Scientist: How does a nanobody hold a surface where acidic side chains sit beside nonpolar ones, with arginines nearby? That is the problem at this site on an aspartyl protease from the TACK group of archaea.

The target sequence is: MGYVRVKGFVGSPEKVRVEEVDFLVDMGAYYTVLPPELTEDLAIRPMARAELLTADKRKVEAYLSYAYIKIGERDGILPVAIMEAPEPCSV

The starting nanobody is: QVQLVQSGGGLVQAGGSLRLSCAASVRSEIVLVMGWYRQAPGKQRELVADIGRRGRTNYADSGKGRFTISRDNAKNTVYLQMNRLKPEDTAVYYCHARFPSVDDDTAWGQGTQVTVSS

Co-folded model of the target and the binder:
Amino acid sequence: MGYVRVKGFVGSPEKVRVEEVDFLVDMGAYYTVLPPELTEDLAIRPMARAELLTADKRKVEAYLSYAYIKIGERDGILPVAIMEAPEPCSV
Amino acid sequence: QVQLVQSGGGLVQAGGSLRLSCAASVRSEIVLVMGWYRQAPGKQRELVADIGRRGRTNYADSGKGRFTISRDNAKNTVYLQMNRLKPEDTAVYYCHARFPSVDDDTAWGQGTQVTVSS
Repeated sequence: MGYVRVKGFVGSPEKVRVEEVDFLVDMGAYYTVLPPELTEDLAIRPMARAELLTADKRKVEAYLSYAYIKIGERDGILPVAIMEAPEPCSV
Repeated sequence: QVQLVQSGGGLVQAGGSLRLSCAASVRSEIVLVMGWYRQAPGKQRELVADIGRRGRTNYADSGKGRFTISRDNAKNTVYLQMNRLKPEDTAVYYCHARFPSVDDDTAWGQGTQVTVSS
């Protein structure tokens, strides 16, 4: 599985706060993941609690939300998982 | 169960300085925002300053330029350095913490009195 680092933007769906970040793009990932400290700074509120399944079939707890994401010329409001991670990760 | 344990505070003359400390005891939870609120007699509790895990700070106008907030993420401890204190800074100061949650999960410290005499 290949990993690529790319600069992009992440923000609240309303773009109240938007920040440039380095995304780890992981083609094998199931979820776009944002660390909680980043979502807090961007006013991305957790909307629901969920158990998510990792690639090795373990269950982990996370919060679900939506975020504005722009990578290259493509942007949109995308579902995200908020959970501890060393860096933001895009699918 | 999260506990916020405050230290510092006390009586100081106008123009003086105090440093408040607050440590969060957490099992595995991330403390997203830590900070300080204050409440003077007859007034509502108001934000003084807060700081996120990445160091993003907010200061209320009343203390801006005189107060400095900092945190040590490894110790889950927040500090408020208060300089050039004025009698209007007299209040009970409460440590505050916010955690990841759909319910805006928060905790408060026990409060510490800061009294600034003229």

Colleague: All structures and verdicts here come from computed interfaces, not measured affinities. Numbering runs sequentially along each chain, without an antibody scheme.

Scientist: The first round is L32Q, in the binder's CDR1. The leucine rests against the target's P36 and E40.

Colleague: It ranks far lower than the start and yields no reliable pose. Leucine's nonpolar contact with the helix may matter in this design.

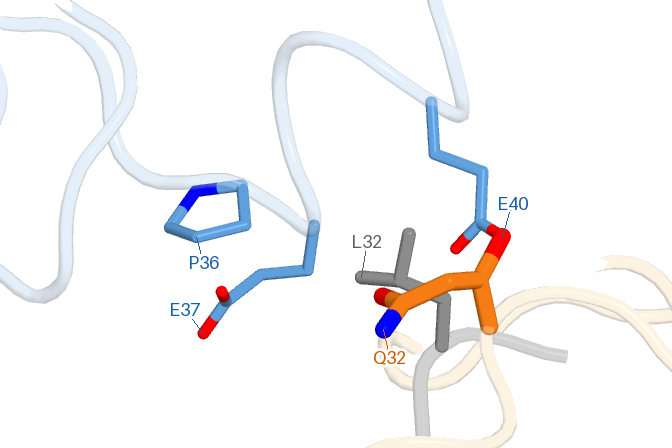
L32Q near the target's P36, E37 and E40, with the old side chain gray, the new one orange and target residues blue. Here and below, any dashes link polar atoms that lie close in one sampled model; some don't hold up in repeat predictions, and the text doesn't count them.

Scientist: What about R53Y in CDR2? That arginine lies against the target's E37 and forms a salt bridge with it.

Colleague: Binding is predicted to suffer badly, and the placement becomes uncertain. Tyrosine presumably cannot replace the positive charge.

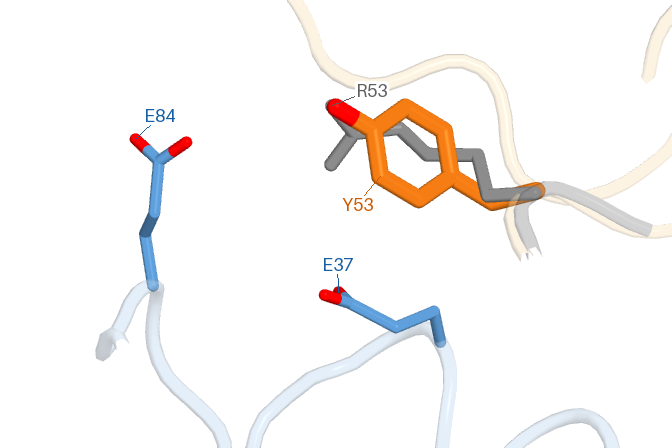
R53Y, overlaid on the earlier pose, with target E37 and E84.

Scientist: In CDR3, V102 nestles against the target's P46, M47, A48 and Y63. How does V102R fare?

Colleague: It underperforms heavily in silico, with no trustworthy pose. A long, charged side chain probably suits that largely nonpolar patch poorly.

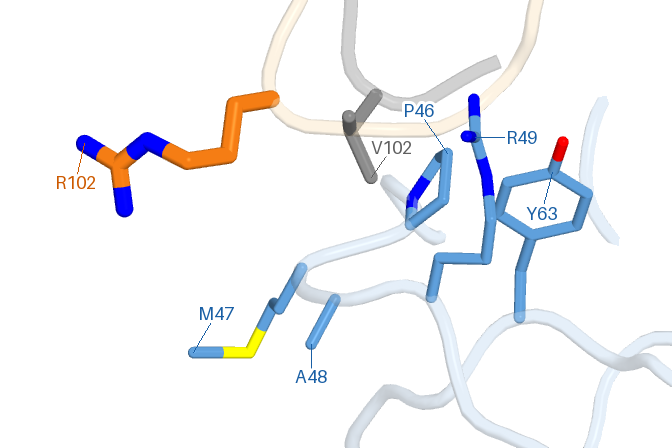
V102R with target P46, M47, A48, R49 and Y63.

Scientist: Next come R54D and R98Y together. R54 in CDR2 bridges to the target's E19 and D41 and touches E37 and L38. R98 in CDR3 pairs with target E40 but sits near the like-charged R45.

Colleague: The pair ranks much lower and cannot be placed reliably. Aspartate among acids should be repelled, and tyrosine gives up a charge pair, but their effects cannot be separated.

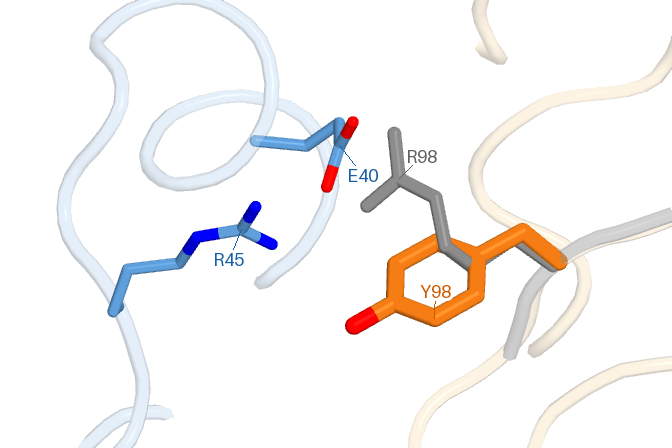
R98Y, overlaid on the earlier pose, with target E40 and R45.

Scientist: And V33H with R56Y? V33 in CDR1 touches target E40, while R56 in CDR2 lies against D41 and the similarly charged R17.

Colleague: Together they are predicted to impair binding severely. No dependable pose emerges to show which is responsible.

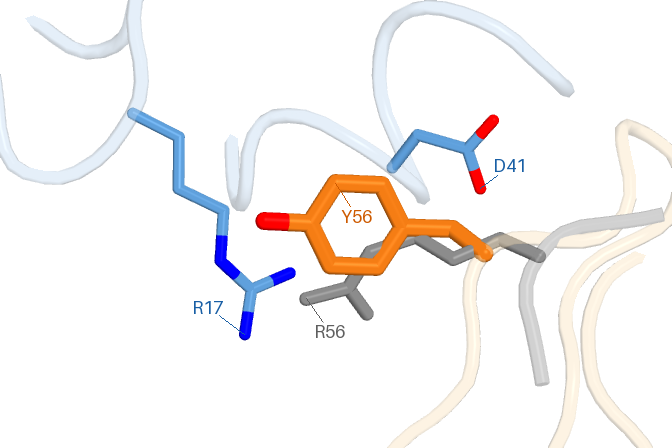
R56Y with target R17 and D41.

Scientist: E29R reverses a charge in CDR1, where the glutamate makes no steady contact with the target.

Colleague: It outperforms the start in silico and becomes the working design. R29 makes no steady contact either, and R53 loses its bridge to E37, so contacts don't explain the gain. A more positive binder may suit the acidic surface at longer range.

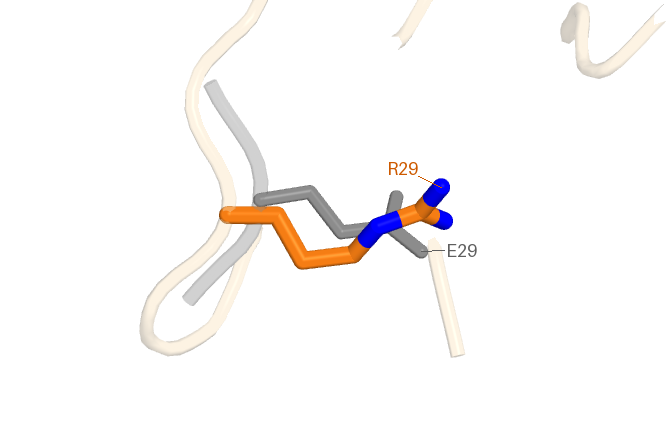
E29R, with no target residue close enough to draw.

Scientist: On that background, take R54S with R56Y. These replace the arginine bridging target E19 and D41 and the one beside R17.

Colleague: The variant falls far below the working design, its pose unresolved. Removing positive charge near D41 is a plausible cause.

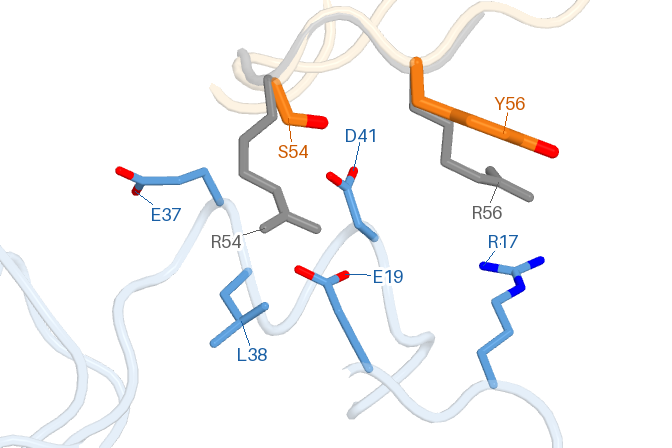
R54S and R56Y, overlaid on the earlier pose, with target R17, E19, E37, L38 and D41.

Scientist: What does L32Q do now that R29 is present? The leucine still meets target P36 and E40.

Colleague: It again ranks far lower, without a credible pose. R29 evidently does not compensate for the swap.

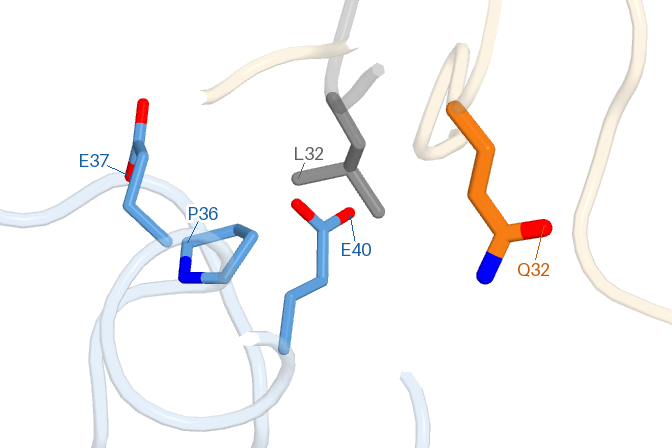
L32Q with target P36, E37 and E40.

Scientist: Then L32K with R98L, replacing that same leucine and the arginine paired with target E40?

Colleague: Predicted binding drops sharply, and the binder has no settled position. Lysine might seem able to take over the pairing with E40, but nothing suggests it does.

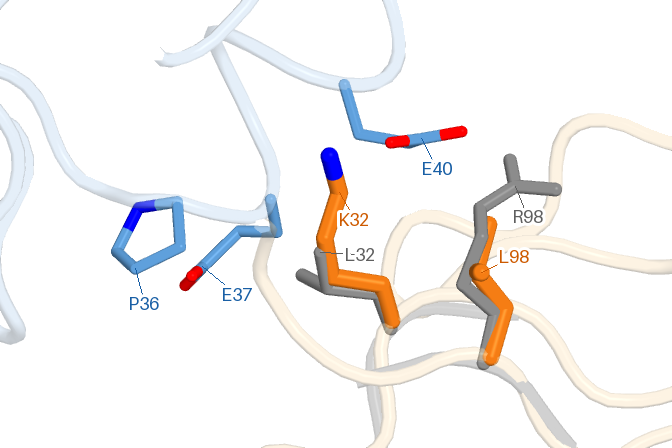
L32K and R98L, overlaid on the earlier pose, with target P36, E37 and E40.

Scientist: Consider I30R with R54Y. I30 in CDR1 touches target E84, and R54 bridges E19 and D41.

Colleague: This underperforms by a wide margin and gives no firm pose. Losing R54's charge could explain it, though I30R may contribute.

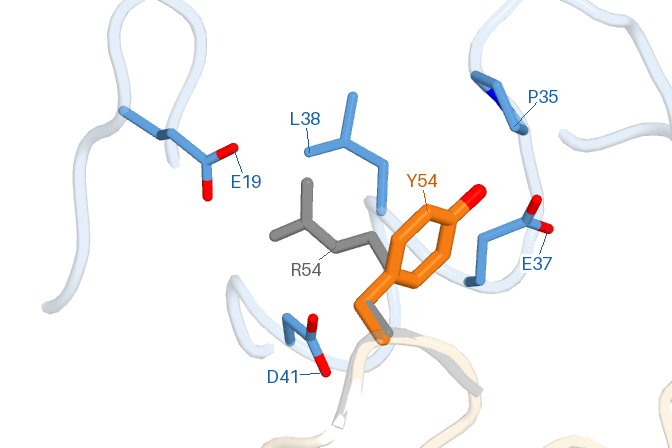
R54Y, overlaid on the earlier pose, with target E19, P35, E37, L38 and D41.

Scientist: P100L is in CDR3, where the proline makes a backbone hydrogen bond to target Y63.

Colleague: It is predicted to improve binding greatly and joins R29 in the working design. Leucine keeps that bond and fits against P36, P46, Y63 and I82, probably filling a hydrophobic hollow that proline leaves open. R53 also regains its bridge to E37 and adds one to E84, while V102 loses touch with P46.

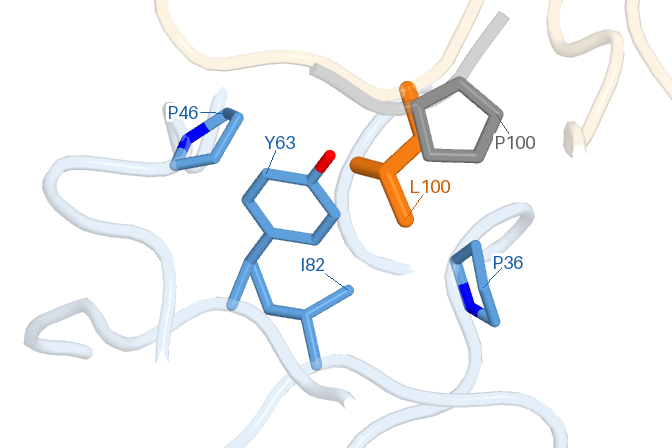
P100L with target P36, P46, Y63 and I82.

Scientist: How about L100V, shortening the side chain that meets those residues?

Colleague: Valine ranks far below leucine. It retains the backbone bond and touches P36 and Y63, but no longer P46 or I82. Reach seems to matter as well as hydrophobicity.

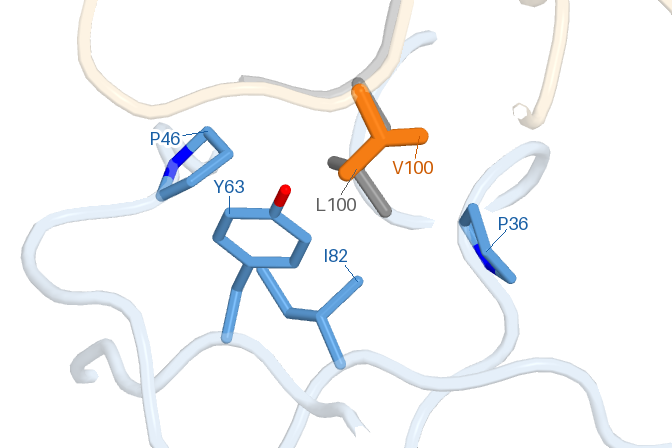
L100V with target P36, P46, Y63 and I82.

Scientist: Now G52K in CDR2 with T106Q in CDR3. Neither original residue touches the target consistently.

Colleague: They are predicted to impair binding substantially. K52 gains a salt bridge to target D41, and Q106 makes no steady contact. Meanwhile, R56 comes off D41 and the binder's D104 loses its bridge to target R45. The new charge pair may come at the expense of existing contacts.

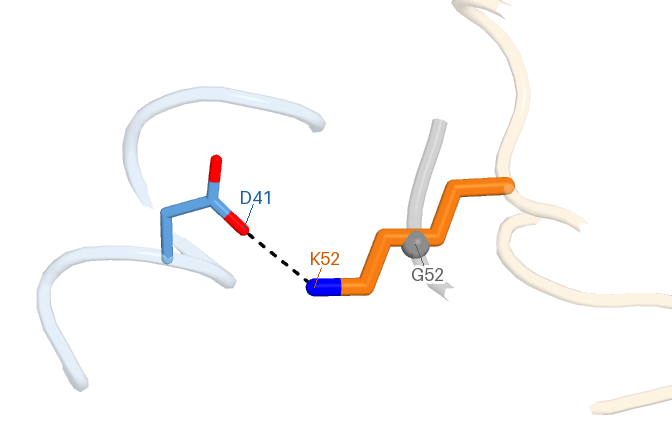
G52K with target D41.

Scientist: What of V33Q with R54L? Valine touches target E40, and arginine links E19 and D41.

Colleague: That combination ranks much lower. Q33 loses steady contact, L54 touches only E37, and R53 stops resting against E37. R56 trades its packing on D41 for a salt bridge, apparently too little compensation.

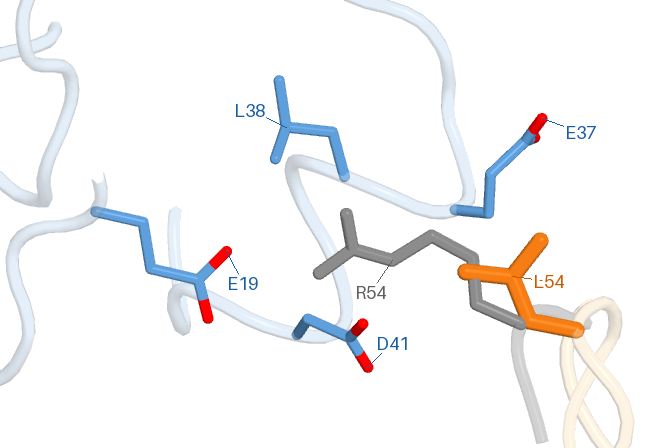
R54L with target E19, E37, L38 and D41.

Scientist: And L100R, replacing the leucine among target P36, P46, Y63 and I82?

Colleague: It underperforms markedly in silico. Arginine bridges to E61 and still touches and hydrogen-bonds to Y63, but it approaches the positive R49 and abandons P36, P46 and I82. Neighboring contacts shift too, with R53 losing E84. The charge pair seems a poor exchange for filling the hollow.

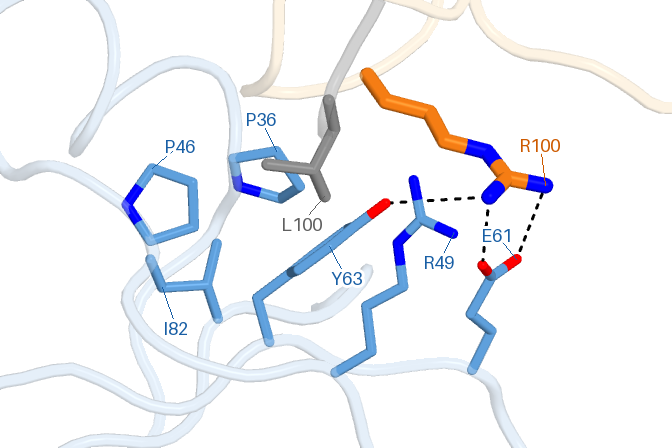
L100R with target P36, P46, R49, E61, Y63 and I82.

Scientist: Take L32Q with D104G. The leucine lies against target P36 and E40, and the CDR3 aspartate pairs with R45.

Colleague: The pair outperforms the working design in silico and is kept. Q32 preserves those contacts and adds a hydrogen bond to P36's backbone, while G104 gives up the bridge and makes no steady contact. Since L32Q ranks far lower in earlier rounds, context seems important: L100 may anchor the pose enough to accommodate glutamine. Removing a negative charge could also help, so neither change gets sole credit.

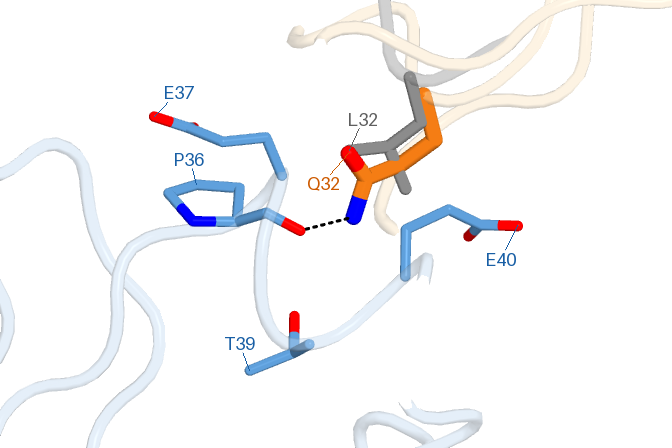
L32Q with target P36, E37, T39 and E40.

Scientist: Which design comes out best overall?

Colleague: The one carrying E29R, L32Q, P100L and D104G. It ranks far above the start, with a confidently predicted interface.

Its sequence is: QVQLVQSGGGLVQAGGSLRLSCAASVRSRIVQVMGWYRQAPGKQRELVADIGRRGRTNYADSGKGRFTISRDNAKNTVYLQMNRLKPEDTAVYYCHARFLSVDGDTAWGQGTQVTVSS

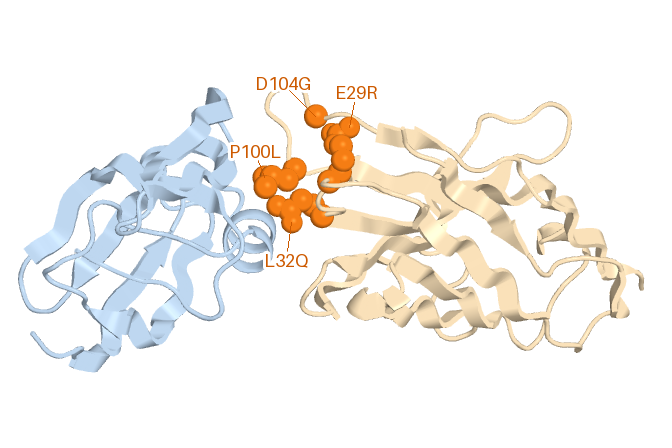
The final complex, with the target pale blue, the binder pale orange and side chains differing from the start as orange spheres.

Scientist: So what does this target want from a binder?

Colleague: The predictions favor nonpolar CDR3 contacts alongside positive charge facing the acids. Leucine at 100 reaches target P36, P46, Y63 and I82, and valine at 102 covers M47, A48 and Y63.

They favor keeping the binder's R53 for E37 and E84, R54 for E19 and D41, and R98 for E40, although only R53 is changed alone. I30, V33 and R56 also line the interface, with their individual importance unresolved. Arginine at 29 is preferred to glutamate despite making no steady contact, and glutamine at 32 is favored only in the company of L100 and G104.

They argue against shortening residue 100, putting arginine at 100 or 102, stripping the arginines that pair with acids, and assuming that a new salt bridge makes up for the contacts it displaces.